# Substitutions in an antibody Fv directed at a PhoU domain-containing protein

The target is a PhoU domain-containing protein from a marine sediment metagenome.

Target sequence: MAGNTRGKLKEHLEGIHRNFDWVLDHVSKSLTLIDDKKPDLSEALLSLGQAVEELDKLTKEIYLKI

Starting Fv, numbered sequentially along each chain: VH: QVQLVQSGAEVKKPGSSVKVSCKASGYIFSVYYISWVRQAPGQGLEWIGGILQLKNIINYNAKFQGRVTITVDKSTTTAYMELSSLRSEDTAVYFCARSKNLISVGGFDVWGQGTTVTVSS VL: DIQMTQSPSSLSASVGDRVTITCKASQSIDMNLAWYQQKPGKAPKFLIYAIAFLYSGVPDRFSGSGSGTDFTLTISSLQPEDFATYFCQQYRSLPLTFGQGTKLEIK

Predicted starting complex, target first:
């Protein structure tokens, strides 16, 4: 892969990763607002957060291969 | 603002116990793994153990051979680490630290300020 | 237990130098590697996670690389505030383990 293309691809993957970090930040803040008062909603948000972490893991794996 | 604030320095005699507190604020305490790490003078970092309150998971480093107890108080969002049968080699700065990841162990993105524990006769 | 071995144990460098610090794991830790900076009397500061990802607020003169068992922290142009002790850490399996540290001193 050409050096300029590889560098641009890395920049976009870094962006995807930052966006996932922002999503997880919002999940964490939402869980803070609930503060254990709505267990079913907390569990749903945790499941969402875990799914995003798995997607972000894939993003980081791709980044590290290129 | 995410913060971990620890209890003050302690001077202890060999054979006694110490209990260090770590007050968490600015995030939901129960869904992040919180760990204890110590550092003897002039030396590296040693993981003692950690707790994830949501799932009632507690893990200890076998090196501490049942001398350590990690607990939490959800009502005050405070973690505790108690080390018993103290020896002079337990002299260290004790840190609490939070894992970056939700529910799982990760790198430690937030650290307490440290608590100096001195064990001397 | 996974042993983490850093080299060198210490090094001296001047402002503006390029510095590399290495970390070797006794078995594969996948991508589960973090780097920390610690100044005397202070808690460690999170620098890098997942081998190469800079934590928020960390200057881009810091970079990480490696795979499997062999990892490198690089500071491209050393600044006065970078003189500190650096630790690597694996978070692949319990017990969590740290490298013994690399003290970076002003020449």
């Amino acid at each position: 892969m050409a050096g300029n293309t590889r560098g641009k691809l890395k920049e976009h993957l870094e962006g995807i990763h930052r966006n996932f970090d922002w999503v997880l930040d919002h999940v964490s803040k939402s869980l803070t607002l609930i503060d254990d008062k709505k267990p079913d909603l907390s569990e749903a948000l945790l499941s969402l957060g875990q799914a995003v972490e798995e997607l972000d893991k894939l993003t980081k794996e791709i980044y590290l291969k290129i | 603002q995410v913060q971990l604030v620890q209890s003050g320095a302690e001077v202890k005699k060999p054979g006694s116990s110490v209990k260090v507190s770590c007050k968490a604020s600015g995030y939901i305490f129960s869904v992040y793994y919180i760990s204890w790490v110590r550092q003897a003078p002039g030396q590296g970092l040693e993981w003692i153990g950690g707790i994830l309150q949501l799932k009632n998971i507690i893990n200890y480093n076998a090196k501490f051979q049942g001398r350590v107890t990690i607990t939490v108080d959800k009502s005050t969002t405070t973690a505790y680490m108690e080390l018993s049968s103290l020896r002079s080699e337990d002299t260290a700065v004790y840190f609490c630290a939070r894992s970056k990841n939700l529910i799982s162990v990760g790198g430690f993105d937030v650290w307490g300020q440290g608590t100096t524990v001195t064990v001397s006769s | 237990d996974i042993q983490m071995t850093q080299s060198p144990s210490s090094l001296s460098a001047s402002v503006g130098d390029r510095v590399t610090i290495t970390c070797k794991a006794s078995q594969s830790i996948d991508m589960n590697l973090a780097w920390y900076q610690q100044k005397p009397g202070k808690a460690p500061k999170f620098l890098i996670y997942a081998i190469a990802f800079l934590y928020s607020g960390v200057p881009d003169r810091f970079s990480g690389s490696g795979s499997g068992t062999d990892f490198t922290l690089t500071i491209s142009s050393l600044q006065p505030e970078d003189f500190a002790t650096y630790f690597c850490q694996q978070y692949r399996s319990l017990p969590l383990t740290f490298g013994q540290g690399t003290k970076l001193e002003i020449k």

All structures and binding effects described here are predicted by computation, and none is measured.

## Heavy-chain L54K and N101K

In the starting design, which serves as the first template, heavy-chain L54 in CDR-H2 only grazes target L46. Heavy-chain N101 in CDR-H3 has similarly faint contact with target E53. The first candidate changes both to lysine.

The predicted verdict is a gain, and the candidate becomes the template. Heavy-chain K54 forms a salt bridge with target D36, while K101 stays as peripheral as the asparagine. The new charge pair is the likelier cause, although the two substitutions are not tested separately.

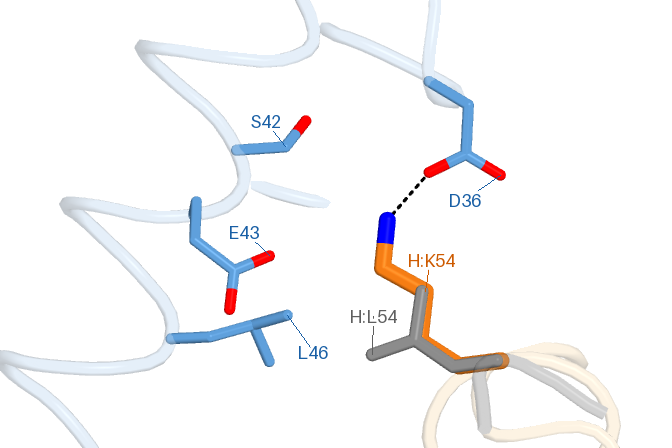
Heavy-chain L54K near target D36, S42, E43 and L46, with the old side chain gray, the new one orange and target residues blue. In every panel, a dashed line is a polar contact in that particular model; some don't hold up in repeat predictions, and the text doesn't count them.

## Heavy-chain I28A and light-chain R92D

Heavy-chain I28 in CDR-H1 rests against target L31 and T32, and its backbone hydrogen-bonds to T32. Light-chain R92 in CDR-L3 has no lasting contact.

With I28A and R92D, predicted binding improves relative to the template, and both are carried forward. The alanine keeps the contact with target L31 and the backbone bond, so a large side chain seems unnecessary here. The aspartate finds no steady partner, and heavy-chain K54 loses its bridge to target D36. These contacts do not explain the gain.

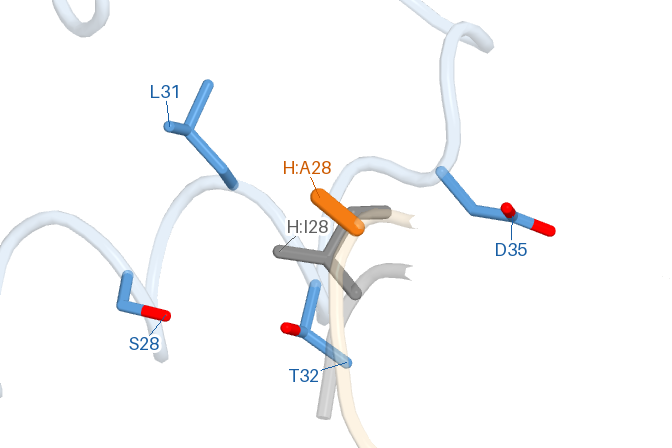
Heavy-chain I28A beside target S28, L31, T32 and D35.

## Heavy-chain K100T and light-chain F53Q

Heavy-chain K100 in CDR-H3 forms a salt bridge with target D21. Light-chain F53 in CDR-L2 sets its ring among target H17, K60, Y63 and L64.

The model reports severely impaired binding for K100T with F53Q, so the template stands. Threonine loses the bridge, and glutamine retains only target K60. Packing also lapses between heavy-chain L102 and target E53, and between light-chain M31 and target K57. Removing the charge pair, the aromatic surface or both could account for the decline.

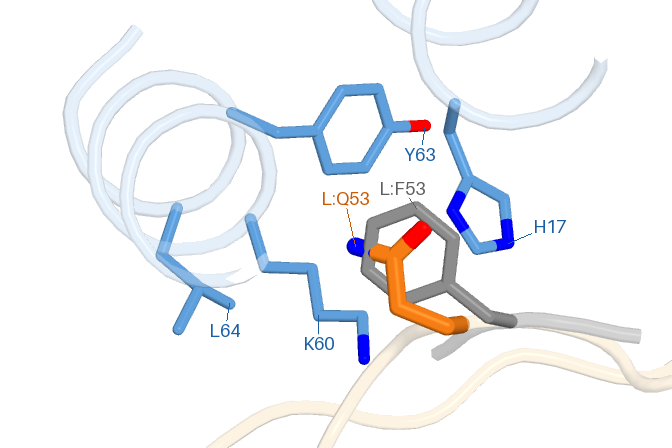
Light-chain F53Q with target H17, K60, Y63 and L64.

## Heavy-chain K101L and light-chain F53V

This candidate puts leucine in place of heavy-chain K101, which skims target E53. Valine replaces the light-chain F53 ring that spans target H17, K60, Y63 and L64.

With these substitutions, the modelled hold on the target loosens greatly, and neither is kept. Leucine settles against target E53, but valine falls short of Y63 and L64. Light-chain M31 loses target K57, and light-chain Y49 loses a hydrogen bond to target D21. Hydrophobicity alone seems insufficient at light-chain position 53, where the breadth of the ring probably matters.

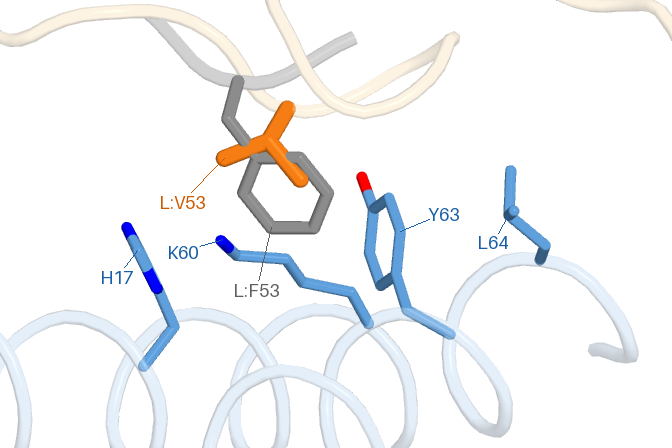
Light-chain F53V with target H17, K60, Y63 and L64.

## Heavy-chain I103N and light-chain Y49N

Heavy-chain I103 in CDR-H3 leans on target L46 and Q50. Light-chain Y49, a framework residue, lies against target H17 and hydrogen-bonds to H17 and D21.

The sequence with asparagine at both positions is predicted to bind about as tightly as the template, which stays in place. Heavy-chain N103 keeps target L46, while light-chain N49 merely brushes target K60. The tyrosine's bonds may be dispensable, or their loss may be offset, since light-chain D30 no longer sits near the like charge of target E61.

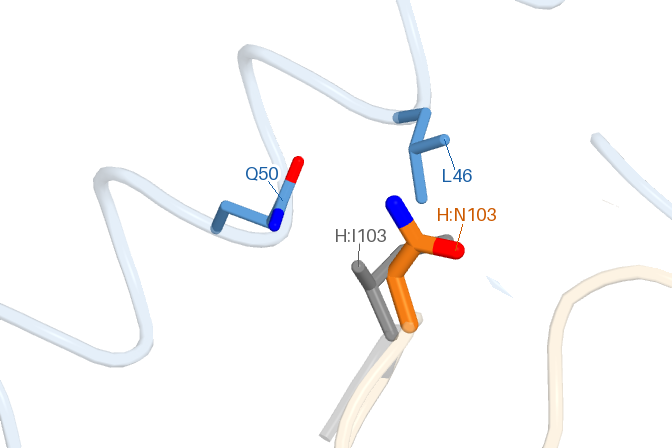
Heavy-chain I103N beside target L46 and Q50.

## Heavy-chain K55R and I103A

Heavy-chain K55 in CDR-H2, which has no stable partner, becomes arginine. Heavy-chain I103, in contact with target L46 and Q50, shrinks to alanine.

The computed verdict is a gain, and both substitutions enter the template. Arginine forms a salt bridge with target E43, and alanine still meets L46. Heavy-chain K54 gains a hydrogen bond to target S42, and the backbone of heavy-chain L102 gains one to target Q50. Plausibly the arginine secures CDR-H2 to an acidic site while the smaller side chain lets CDR-H3 settle closer, but their shares are unresolved.

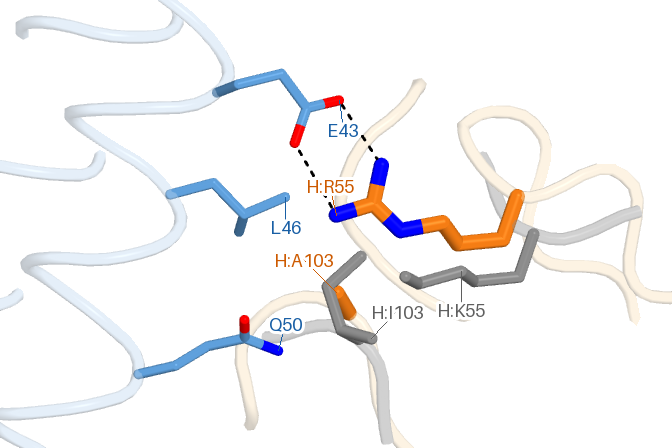
Heavy-chain I103A and K55R with target E43, L46 and Q50.

## Heavy-chain L102Y and light-chain M31H

Heavy-chain L102 in CDR-H3 fits against target L46, G49 and E53, with backbone hydrogen bonds to Q50 and E53. Light-chain M31 in CDR-L1 stretches along target K57, K60, E61 and L64.

For L102Y with M31H, predicted binding is much weaker than the template's, and the candidate is dropped. Tyrosine reaches further, to target L24, S28 and L31, and hydrogen-bonds to the target backbone, but the bond to Q50 disappears. Histidine keeps only target L64, and light-chain A50 parts from target K60. The bulky tyrosine may shift the loop, or the ring of histidine may be unable to follow the helix as flexible methionine does.

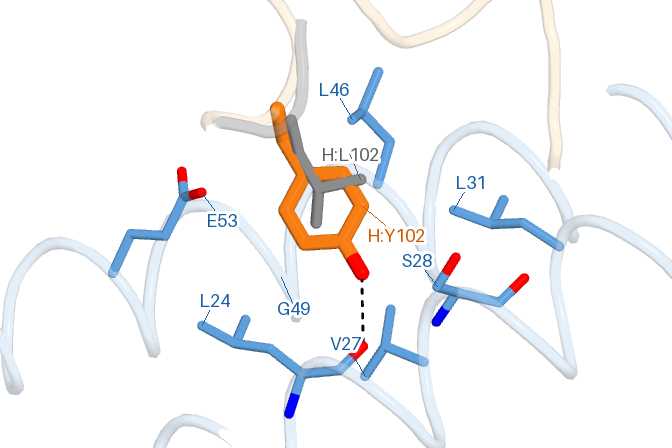
Heavy-chain L102Y among target L24, V27, S28, L31, L46, G49 and E53.

## Heavy-chain A103S and light-chain Y49R

Serine replaces heavy-chain A103, which touches target L46. Arginine replaces light-chain Y49, the partner of target H17 and D21.

The model returns strongly impaired binding, and the template is retained. Yet new polar contacts appear: serine hydrogen-bonds to target E53, arginine pairs with D21, and heavy-chain K100 bridges to target D25. Against these, the substituted positions give up their packing against target L46 and H17, and heavy-chain K54 loses a salt bridge with target E43. The new bonds may not repay the lost contacts and the cost of stripping water from polar groups.

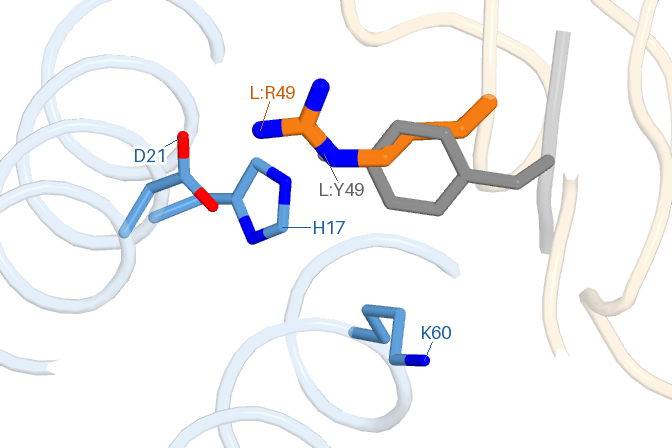
Light-chain Y49R near target H17, D21 and K60.

## Light-chain Y49R and F53Q

Both of these aromatic residues lie against target H17. The tyrosine also bonds to target D21, and the phenylalanine covers K60, Y63 and L64.

With Y49R and F53Q together, the predicted grip loosens sharply, and the template is unchanged. Arginine holds no steady contact, glutamine scarcely reaches target E14 and Y63, and light-chain A50 loses target K60. New contacts of light-chain D30 with target K57, and of light-chain L54 with target E14 and H17, suggest that the chain slips without its rings.

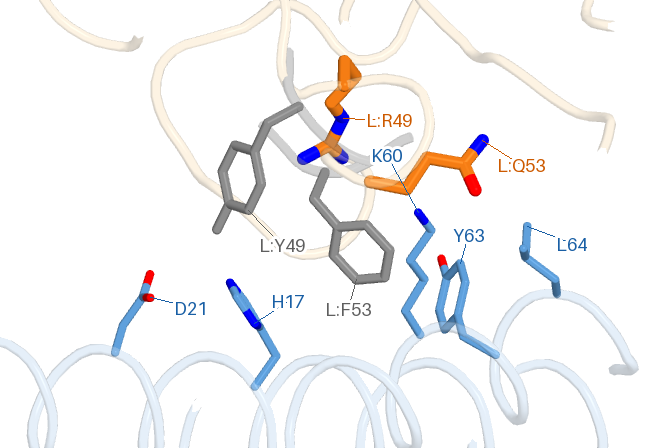
Light-chain F53Q and Y49R with target H17, D21, K60, Y63 and L64.

## Light-chain M31E and A52W

Light-chain M31, lying along target K57, K60, E61 and L64, becomes glutamate. Light-chain A52 in CDR-L2, at the fringe of target Y63 and L64, becomes tryptophan.

This sequence is expected to bind more loosely and is set aside. Tryptophan does cover target Y63 and L64, but glutamate touches only K60, without a salt bridge. Heavy-chain L102 also loses its bond to target Q50 and its packing against E53. The target's lysines may be more useful here for their hydrocarbon stems than for their charges.

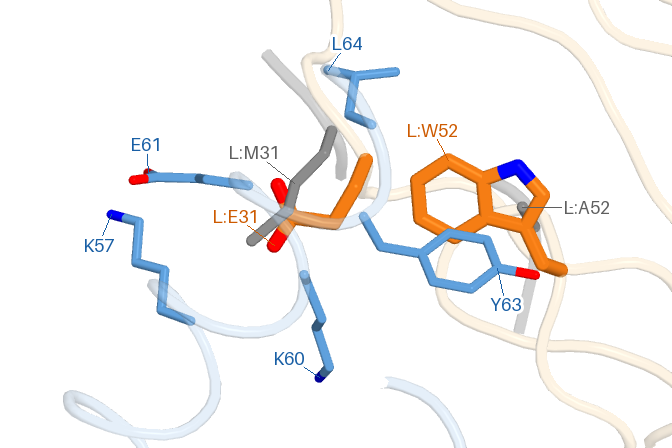
Light-chain M31E and A52W along target K57, K60, E61, Y63 and L64.

## Light-chain M31I and I51T

Isoleucine now replaces light-chain M31 on the same stretch of target helix. Threonine replaces light-chain I51, a CDR-L2 residue that abuts target L64.

The predicted verdict is a loss, so neither is adopted. Isoleucine keeps target K60 and L64 but misses K57 and E61, while threonine still meets L64. Shorter reach at position 31 or reduced hydrophobicity at 51 probably outweighs new bonds from heavy-chain S30 and K54 to target D36.

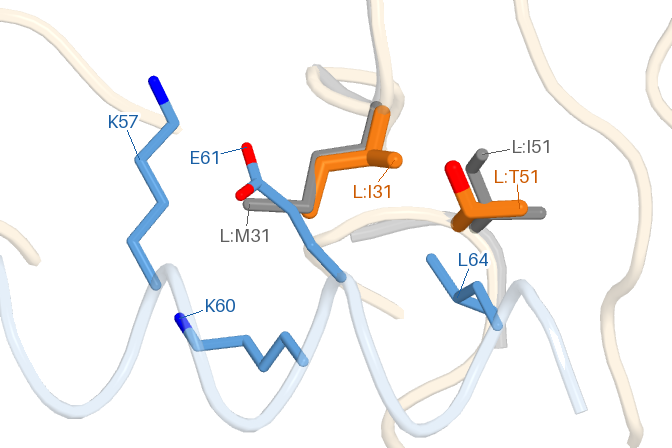
Light-chain M31I and I51T along target K57, K60, E61 and L64.

## Light-chain A52I and F53I

Light-chain A52 hardly reaches target Y63 and L64, whereas its neighbour F53 contacts both, along with target H17 and K60. Each becomes isoleucine.

Computed binding weakens relative to the template, which is kept. Light-chain I52 takes over target Y63 and L64, and light-chain I53 holds target H17 and K60. Light-chain D30 gains a bridge to target K57, but light-chain Y49 disengages from target H17 and D21. Branched side chains sharing this patch appear to be a poor substitute for a flat ring.

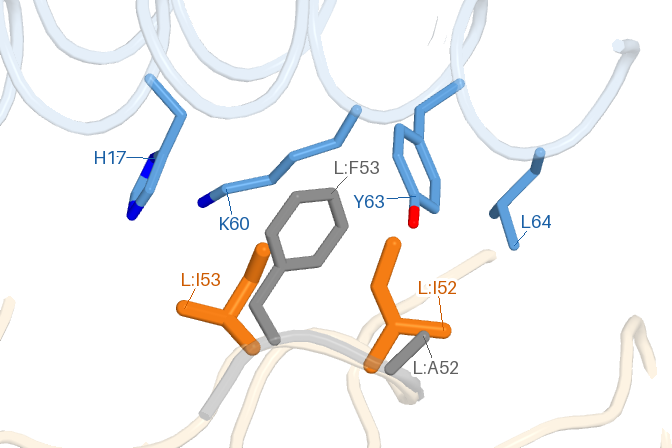
Light-chain F53I and A52I with target H17, K60, Y63 and L64.

## Heavy-chain L102I and light-chain A50R

Heavy-chain L102, seated on target L46, G49 and E53, changes to its isomer isoleucine. Light-chain A50 in CDR-L2, tucked against target K60, changes to arginine.

The model indicates greatly impaired binding, and the candidate is discarded. Isoleucine trades leucine's packing for target V27, keeping the backbone bond to E53. Arginine forms a salt bridge with target D56, but light-chain M31 and F53 lose target K57 and L64, respectively. Either the altered branching or the added bulk could unseat the surrounding interface.

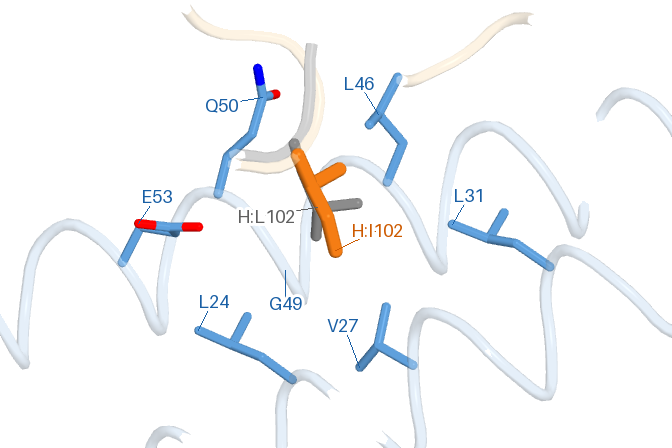
Heavy-chain L102I among target L24, V27, L31, L46, G49, Q50 and E53.

## Heavy-chain K101N and A103F

Heavy-chain K101, at the edge of target E53, reverts to asparagine. Heavy-chain A103, next to target L46, grows to phenylalanine.

With this pair, the modelled hold loosens, and the template stands. Asparagine remains peripheral, and the ring contacts target L46 and Q50. The bonds from heavy-chain K54, R55 and L102 to target S42, E43 and Q50, respectively, all vanish. These are the bonds that arrive with K55R and I103A, which suggests that bulk at position 103 props the loops away.

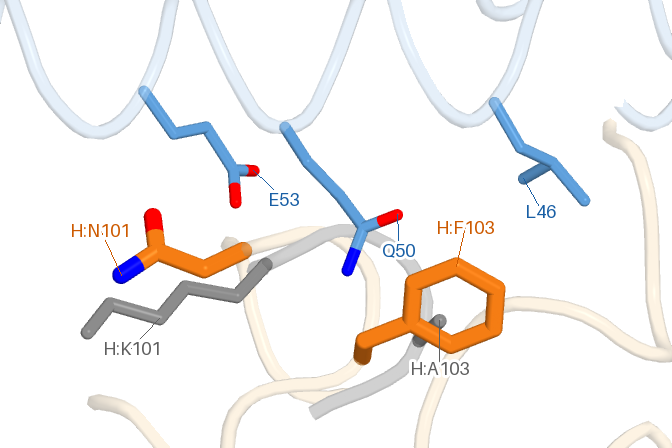
Heavy-chain A103F and K101N beside target L46, Q50 and E53.

## Heavy-chain K101E and A103G

This candidate reverses the charge of heavy-chain K101, near target E53, and removes the methyl group with which heavy-chain A103 touches target L46.

The sequence is predicted to bind with much the same tightness and does not replace the template. Glutamate lies against target E53, glycine makes a backbone hydrogen bond to Q50, and heavy-chain L102 loses its packing against target E53. Unless opposing effects cancel, charge at position 101 matters little and glycine is tolerated at 103.

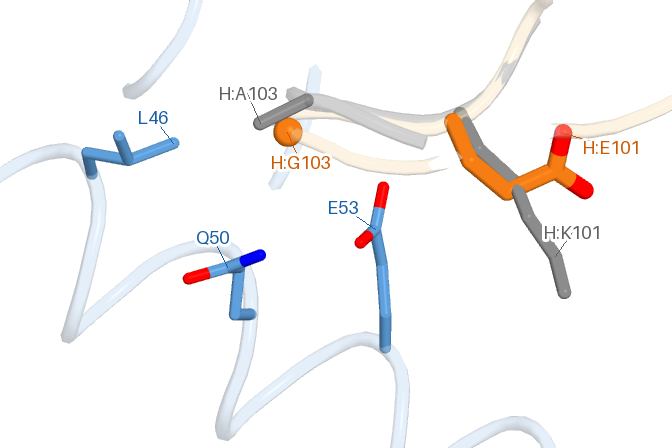
Heavy-chain A103G and K101E beside target L46, Q50 and E53.

## The design with heavy-chain I28A, L54K, K55R, N101K and I103A and light-chain R92D

The best design overall is the template established by the sixth candidate. It is predicted to bind far better than the starting Fv, and its interface is modelled with confidence.

Final sequence: VH: QVQLVQSGAEVKKPGSSVKVSCKASGYAFSVYYISWVRQAPGQGLEWIGGILQKRNIINYNAKFQGRVTITVDKSTTTAYMELSSLRSEDTAVYFCARSKKLASVGGFDVWGQGTTVTVSS VL: DIQMTQSPSSLSASVGDRVTITCKASQSIDMNLAWYQQKPGKAPKFLIYAIAFLYSGVPDRFSGSGSGTDFTLTISSLQPEDFATYFCQQYDSLPLTFGQGTKLEIK

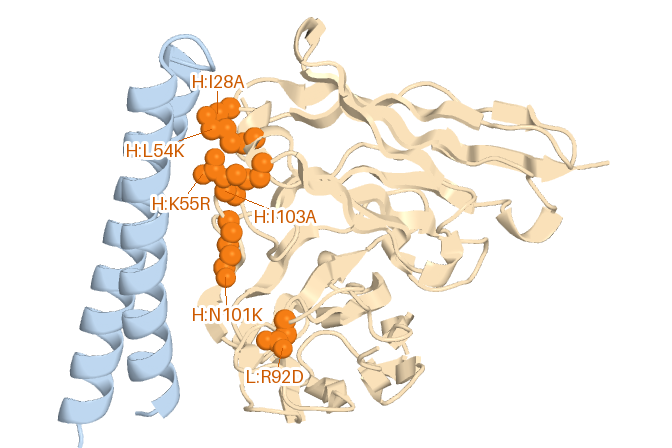
The whole final complex, with the target pale blue, the binder pale orange and side chains that differ from the start as orange spheres.

## What the target asks of a binder

Because the substitutions come in pairs, preferences at single positions are inferences. On the light chain, the predictions favor aromatic F53 against target H17, K60, Y63 and L64, and long, flexible M31 along the target helix from K57 to L64. Every candidate that replaces either has weaker predicted binding. So do those with arginine at light-chain position 49 or 50, although asparagine at 49 appears tolerable.

On the heavy chain, the predictions favor positive side chains at 54 and 55 near target S42 and E43, and K100 kept opposite target D21. They favor leucine at heavy-chain 102, fitted against target L46, G49 and E53 with its backbone bonded to Q50 and E53. Alanine suffices at heavy-chain 28 and 103, and position 101 seems permissive.

The predictions argue against large rings at heavy-chain 102 and 103, and against giving up established packing to gain a salt bridge or hydrogen bond.